Researcher: The target is a YdhG-like domain-containing protein from Lentilactobacillus, or possibly one domain of it, and the starting design is a 64-residue minibinder.

Target: MPKKPSVRNFNEYVSISAPGAQPLLIGLRNQILSETESVSETISWSQPFFVLPDKKISTSAYKDHVSLQTSLDLTDSITSQAKAAGYTTGQKRLNIKFDQELPTQIISEIIKQSANP

Starting design: SSDDEEEFDDFLRDNKDHIRSYIRKYKKAGYTSQQAVDLLFKDISDHGMVPNSKLKEFVIKEFN

Computed backbone of the complex, before any changes:
């Protein structure tokens, strides 16, 4: 399998992502930046990271969805809200398919969990 | 879940050269293969991923 090109920043990551992922990635970044005060952006493990004082949030694009990932396991409350709204979750992430809109309230809860652990 | 496993498999595939670079540094520093596994699992988990046994197998194989 051909290797993915290395990326140095968020914009490069978006540019190599599937077209369907691009608006979701941009929207996630905008919401994270608007709802946090002490965040720095970096690339780690070839993925964009948003580094908070105690925790990290990342955004990732996969073949058919985008994920918002955190250092912490998602709470039962967040997981239940996501399932009720038609989104899937993993242990540490919320998944958003390319044909879904950003679930801004659920995303805000995840950001709050990471910013105020 | 199967989604966590599939996504970590993609992560592992996409980052093998990066992981090999860490392994070379750990070997040069005198770490055991199990210590390298523990260090990588912690770093990757702190970055929001769910590492699995395929990472452990890969690290041990690369330490040979």
């Amino acid at each position: 399998m051909p290797k993915k090109p290395s990326v140095r920043n968020f914009n490069e990551y978006v540019s190599i992502s599937a077209p369907g992922a691009q608006p979701l990635l941009i929207g996630l970044r905008n919401q994270i930046l608007s709802e946090t005060e002490s965040v720095s952006e970096t690339i780690s493990w070839s993925q964009p990271f948003f580094v908070l004082p105690d925790k990290k949030i990342s955004t990732s694009a996969y073949k058919d969805h985008v994920s918002l990932q955190t250092s912490l396991d998602l709470t039962d409350s967040i997981t239940s809200q996501a399932k009720a709204a038609g989104y899937t979750t993993g242990q540490k992430r919320l998944n958003i398919k390319f044909d879904q809109e950003l679930p801004t309230q659920i995303i805000s809860e995840i950001i709050k969990q990471s910013a105020n652990p | 879940s199967s989604d966590d496993e599939e996504e970590f498999d993609d992560f592992l595939r996409d980052n093998k050269d990066h992981i090999r670079s860490y392994i070379r540094k750990y070997k040069k520093a005198g770490y055991t293969s199990q210590q390298a596994v523990d260090l990588l699992f912690k770093d990757i988990s702190d970055h929001g991923m769910v590492p699995n046994s395929k990472l452990k197998e890969f690290v041990i194989k690369e330490f040979n």

How does the design sit?

Modeller: It uses two helices and a loop. Binder residues F11, N15, H18, I19 and Y22 from the first helix, with L40, I44 and H47 from the second, gather around the target's W45, a loop tryptophan. The binder's H47 also meets target F49 and K56, and its loop residue V50 lies against target Q91. Acidic residues along the first helix form salt bridges: D4 and E7 with target R93, D14 with target K4, and D17 with target K3. All structures and outcomes here are computed, so any statement about binding reflects a predicted interface, not a measurement.

Researcher: What do D10N and H18E do together, in the binder's first helix?

Modeller: The variant comes out ahead in the prediction and becomes the reference. Position 10 makes no lasting contact with either side chain, and E18 rests against target W45 as the histidine does. The binder's E7 loses its hydrogen bond to target H65. These contacts don't explain the gain, and neither replacement can be credited alone.

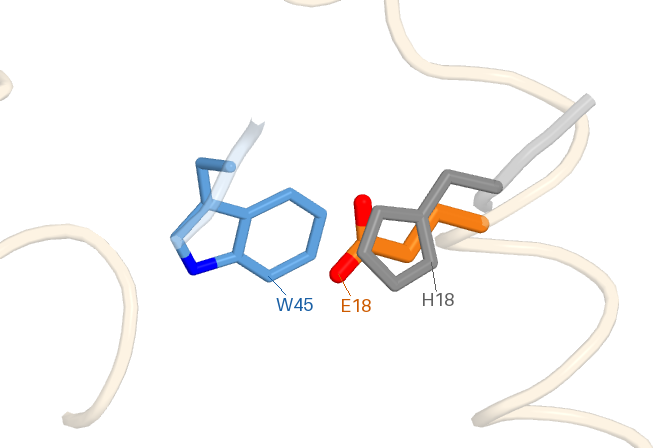
H18E beside target W45, with the old side chain in gray, the new one in orange and target residues in blue. These views use one predicted model apiece and draw its polar contacts as dashes; a bond that most other predictions lack is treated as absent in the text.

Researcher: What about S2P, at the start of that helix?

Modeller: It falls behind in the prediction, so serine stays. Neither residue engages the target. Serine can stabilize the beginning of a helix by hydrogen bonding to its backbone, so the cost may lie within the binder.

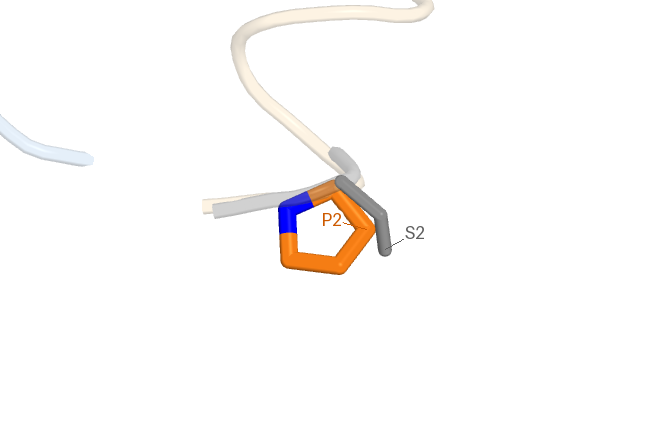
S2P, with no target residue near enough to be drawn.

Researcher: And R13Q, further along?

Modeller: The prediction is about level, and the reference is unchanged. Neither arginine nor glutamine holds a contact with the target. Elsewhere, binder D3 gains a backbone hydrogen bond to target R93 and binder L40 settles against target W45, without a net benefit.

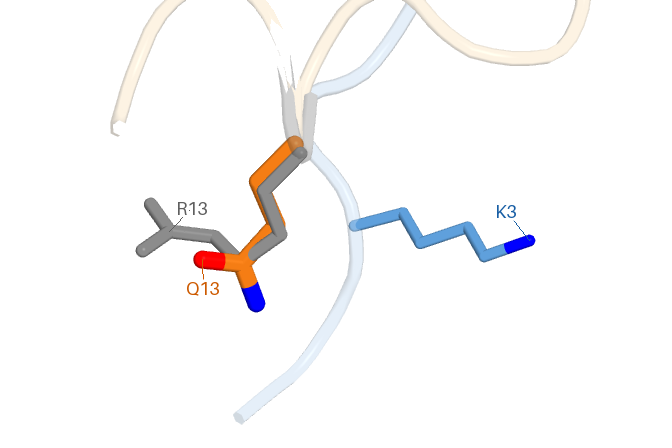
R13Q, shown with target K3.

Researcher: How does D46H fare in the second helix?

Modeller: It comes out behind and is dropped. Histidine keeps the aspartate's backbone hydrogen bond to target S71 and adds contact with target K56, while binder H47 gains hydrogen bonds to target S44 and K56. Extra contacts need not mean stronger predicted binding. Losing a negative charge near that lysine may outweigh them.

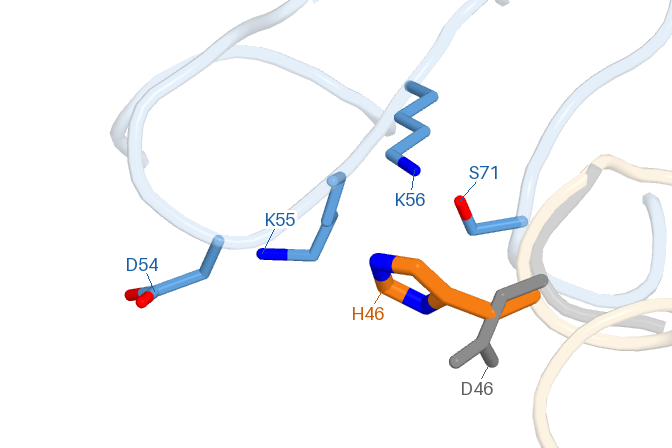
D46H among target D54, K55, K56 and S71.

Researcher: What happens with H47W, next door?

Modeller: The prediction puts it behind, so histidine remains. The histidine lies against target W45, F49 and K56, and tryptophan keeps those partners while reaching target S44 too. The contacts don't show why this is worse, though the larger ring may fit the space less comfortably.

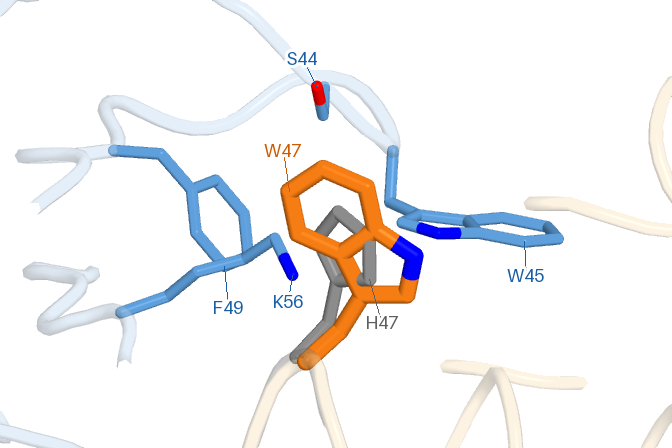
H47W with target S44, W45, F49 and K56.

Researcher: What does G48D do in the loop that follows?

Modeller: It lands far behind and is discarded. The glycine just grazes target Q69, T70 and K92. With aspartate, the prediction cannot place the binder with confidence, so there are no new contacts to trust. A side chain may crowd this close approach, or the loop may need a backbone shape that glycine adopts most easily.

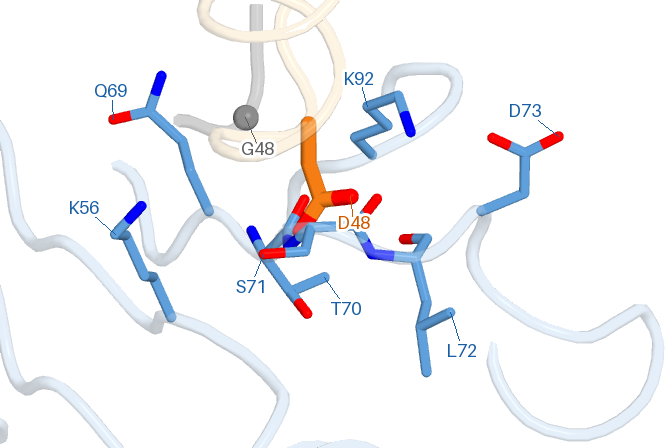
G48D laid onto the earlier design's pose, near target Q69, T70, S71 and K92.

Researcher: And F11I, in the first helix?

Modeller: That variant trails the reference and is not kept. Phenylalanine presses against target W45, whereas isoleucine only brushes target Q47. Binder M49 moves against the tryptophan and binder N15 gains a hydrogen bond to target S46, but these apparently don't make up for the lost ring.

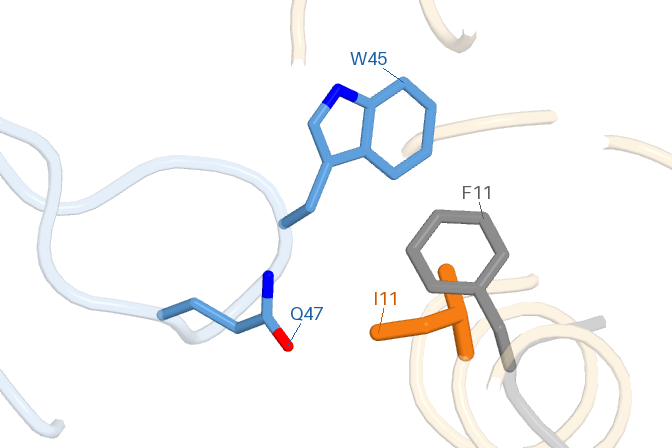
F11I with target W45 and Q47.

Researcher: What about D3E with E18V, both in the first helix?

Modeller: Together they come out behind, and neither is carried forward. The longer acid at position 3 keeps the salt bridge to target R93, and valine at 18 still touches target W45. Binder D17 even gains a salt bridge to target K3. Valine is a poorer helix former than glutamate, which could matter, but the two effects cannot be separated.

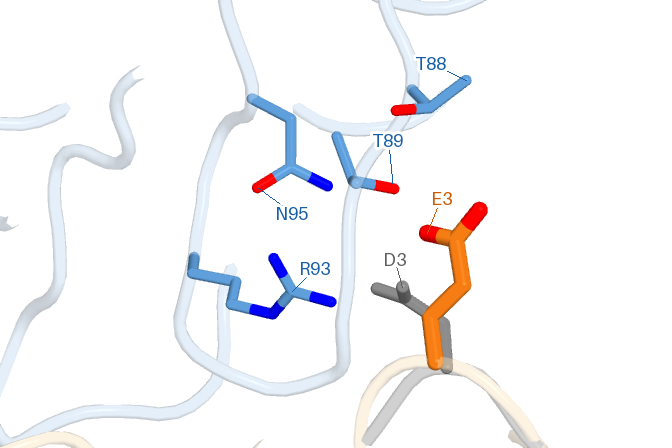
D3E near target T89, R93 and N95.

Researcher: How does E7Y compare, in the same helix?

Modeller: It moves ahead in the prediction and is the new reference. Glutamate lies against target Y62 and R93, with a hydrogen bond to the former and a salt bridge to the latter. Tyrosine gives up those bonds, stays against both side chains and hydrogen bonds to target Q69. A broad ring with a polar tip seems to suit this patch. Binder N10 and D14 also gain contacts, while binder D46 loses its bond to target S71.

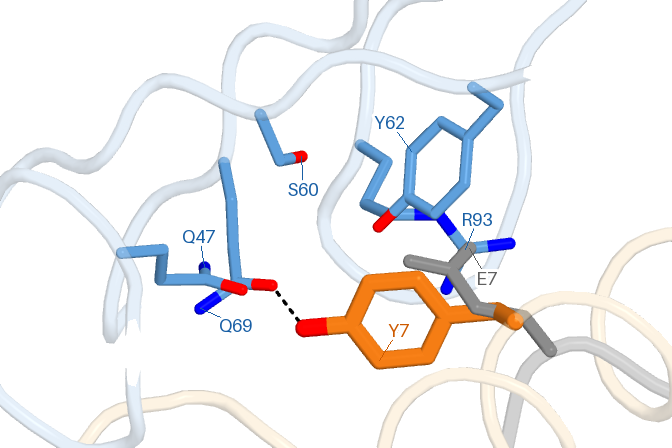
E7Y with target Y62, Q69 and R93.

Researcher: What is the outcome for G48R, in the loop?

Modeller: It falls far behind, and glycine stays. Arginine lies against target F49, Q69, T70 and S71, much more than glycine's light touch, but binder M49 loses contact with target W45. Since both charges do badly here, the trouble is probably room or backbone shape.

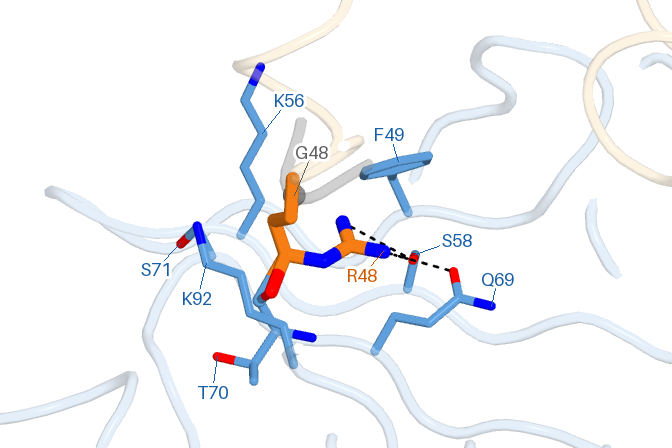
G48R among target F49, Q69, T70 and S71.

Researcher: And Y7N with L40V, one in each helix?

Modeller: The prediction leaves this pair far behind, so both are dropped. Asparagine hydrogen bonds to target Y62 and R93, but loses the tyrosine's surface contact with Y62 and its bond to target Q69. Valine no longer reaches target W45 as leucine does. Each smaller side chain gives up some packing, and either or both could be responsible.

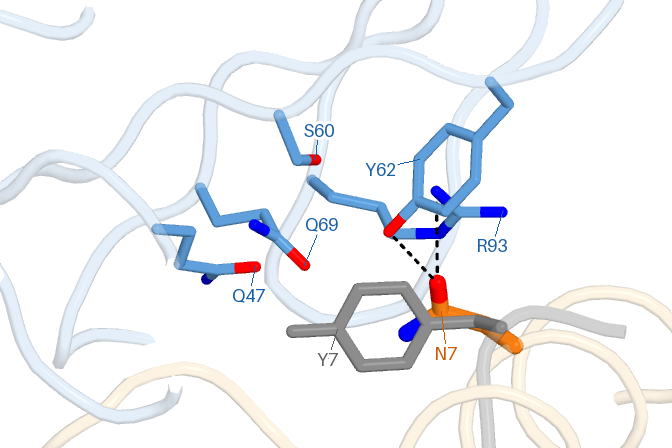
Y7N with target Y62, Q69 and R93.

Researcher: What does D9N do in the first helix?

Modeller: It comes out ahead and takes over as the reference. Neither side chain has a lasting partner on the target. Binder D4 regains contact with target G90, while binder N10 and D14 lose contacts, so the interface gives no clear explanation. Removing a charge may ease repulsion within this very acidic helix.

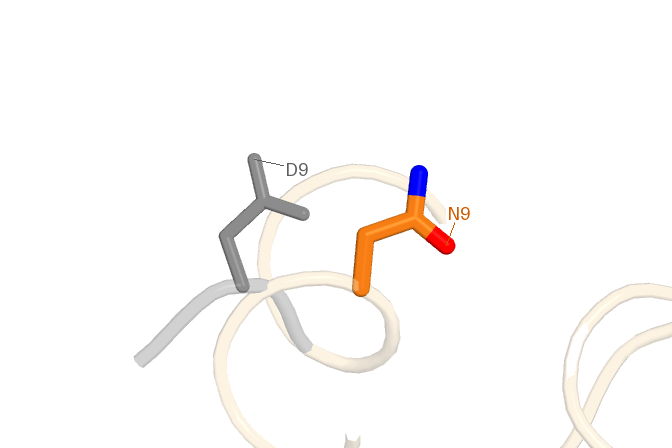
D9N, with no target residue close enough to appear.

Researcher: What about Y7L?

Modeller: Leucine finishes behind in the prediction, and tyrosine is retained. In the current reference, the tyrosine lies against target Y62, H65 and R93 and hydrogen bonds to H65. Leucine keeps only Y62 and R93. This suggests that a hydrophobic side chain is not enough, and that tyrosine's reach and hydroxyl help.

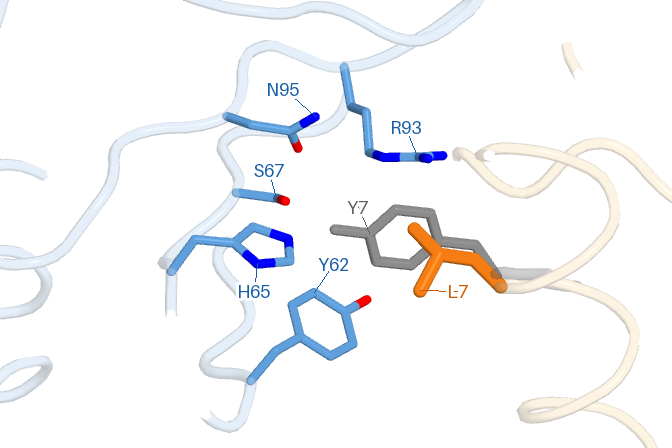
Y7L with target Y62, H65 and R93.

Researcher: How do S45R in the second helix and M49L in the loop fare together?

Modeller: They come out behind, and the reference stands. The binder's S45 hydrogen bonds to target K92 through both backbone and side chain, whereas arginine holds no contact and brings a positive charge near that lysine. Leucine sits more firmly than methionine against target W45, F49 and Q69. The lost bonds are a plausible cost, but neither replacement is tested alone.

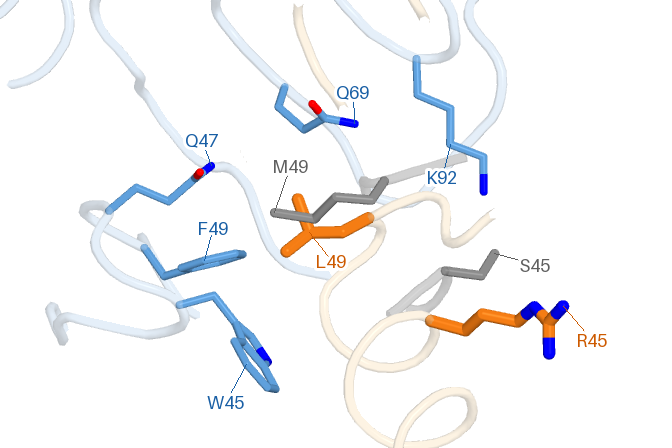
M49L and S45R with target W45, F49, Q69 and K92.

Researcher: And D4N, early in the first helix?

Modeller: The prediction places it behind, so aspartate stays. Asparagine keeps the hydrogen bond to the backbone of target Q91, but loses the salt bridge to target R93 and the close fit against target G90 and Q91. Binder D3 loses its bridge to R93 as well. With the shape so similar, charge is the likely difference.

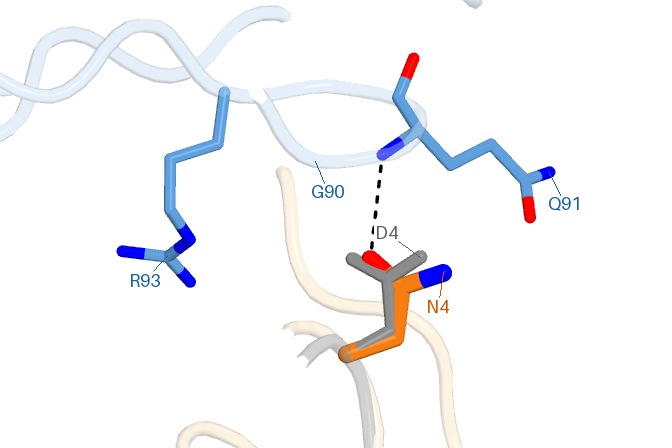
D4N with target G90, Q91 and R93.

Researcher: What happens with G48S?

Modeller: It ends up far behind and is set aside. Glycine skims target Q69, T70, S71 and K92, while serine keeps no lasting contact, and binder H47 loses its backbone hydrogen bond to Q69. Even a small, neutral side chain is costly, which supports the idea that this loop needs glycine's compactness or backbone freedom.

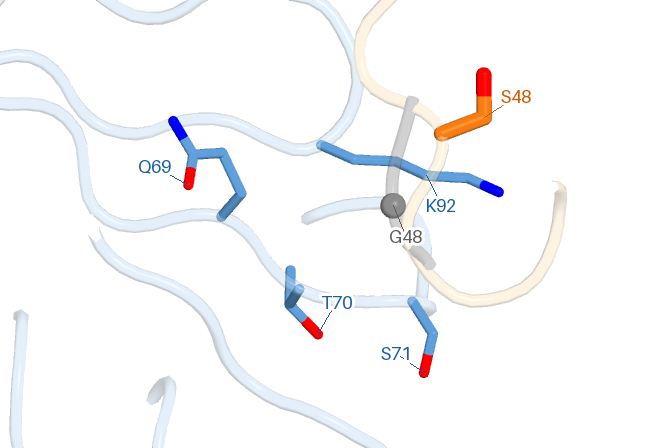
G48S near target Q69, T70, S71 and K92.

Researcher: What about I19V, in the first helix?

Modeller: The two are roughly even in the prediction, so the reference keeps isoleucine. Both side chains touch target W45. The backbone hydrogen bond to target Q69 shifts from binder H47 to G48, and binder D3 loses its salt bridge. The position seems to tolerate losing a methyl group.

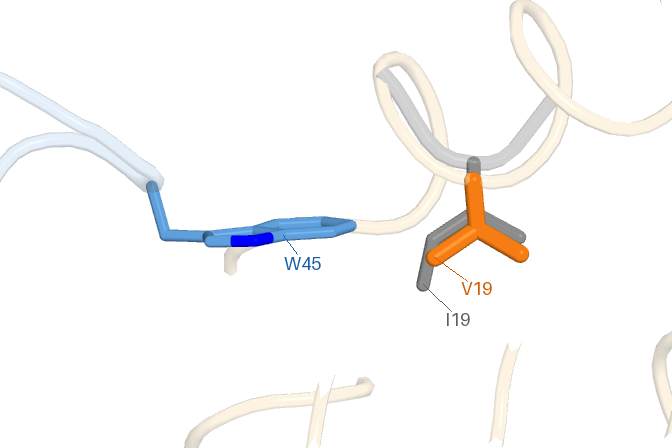
I19V beside target W45.

Researcher: And F11Y?

Modeller: Tyrosine comes out far behind, and phenylalanine remains. Both rings lie against target W45, but with tyrosine, binder N15 loses contact with that tryptophan, binder H47 loses its bond to target Q69, and binder V50 leaves target K92. The added hydroxyl may disturb a snug fit. Taken with isoleucine, this suggests the site prefers an aromatic ring without a polar tip.

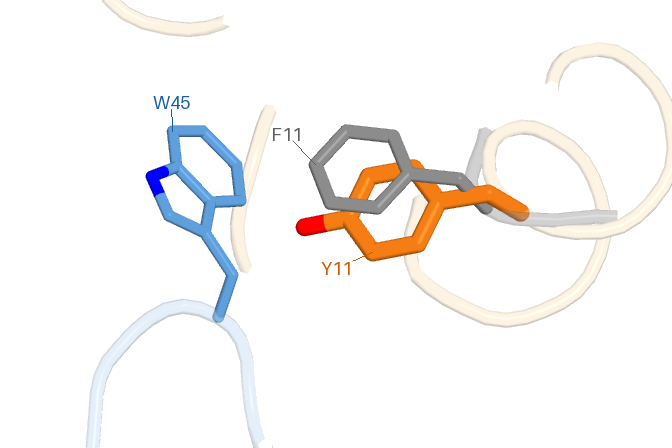
F11Y beside target W45.

Researcher: How does M49I do in the loop?

Modeller: It pulls ahead in the prediction and becomes the reference. Methionine only grazes target W45, Q47, F49, Q69 and K92, whereas isoleucine settles against W45. Binder N10, R13 and D14 gain contacts with target Y62, M1 and S46 respectively. A less flexible hydrophobic side chain may seat the loop better, although leucine's contact with W45 brings no net gain when paired with S45R.

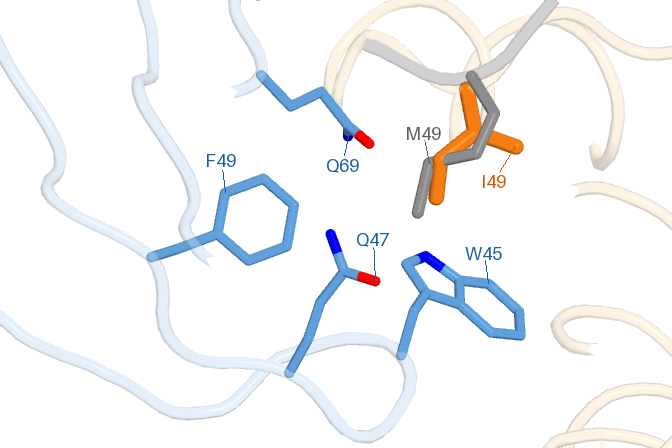
M49I with target W45, Q47, F49 and Q69.

Researcher: Which design is best overall?

Modeller: That one, carrying E7Y, D9N, D10N, H18E and M49I. It comes out far ahead of the start in the prediction, with a confidently modelled interface.

Final design: SSDDEEYFNNFLRDNKDEIRSYIRKYKKAGYTSQQAVDLLFKDISDHGIVPNSKLKEFVIKEFN

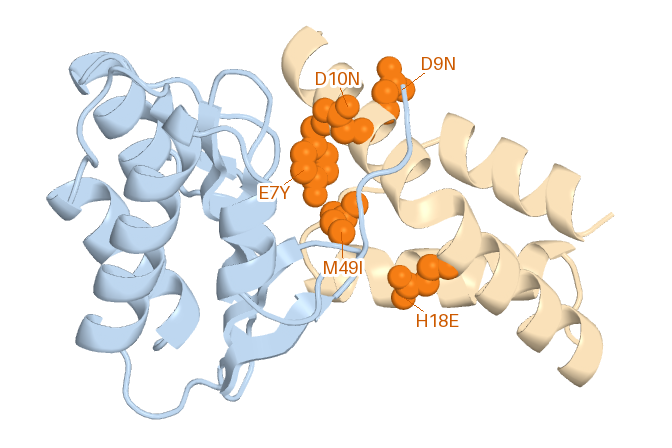
The final complex, with the target pale blue, the binder pale orange and side chains that differ from the start as orange spheres.

Researcher: What does this target want from a binder?

Modeller: The predictions favor a close-fitting pocket around target W45. Binder F11, I19, Y22, L40, I44 and I49 supply its hydrophobic lining, joined by N15, E18 and H47. Phenylalanine is preferred at 11, histidine over tryptophan at 47, and isoleucine over methionine at 49, while 19 also accepts valine.

Around target Y62 and R93, they favor tyrosine at binder position 7 and a negative charge at 4, with D3 also pairing with the arginine. Aspartate at 46 is preferred to histidine, and neutral asparagine does better than aspartate at 9, away from the interface.

They argue most strongly against replacing the binder's G48 or adding a hydroxyl to its F11, and also against shrinking positions 7 and 40 together. A replacement that merely adds contacts is often not favored, so keep the loop's glycine and preserve the fit around the target's tryptophan.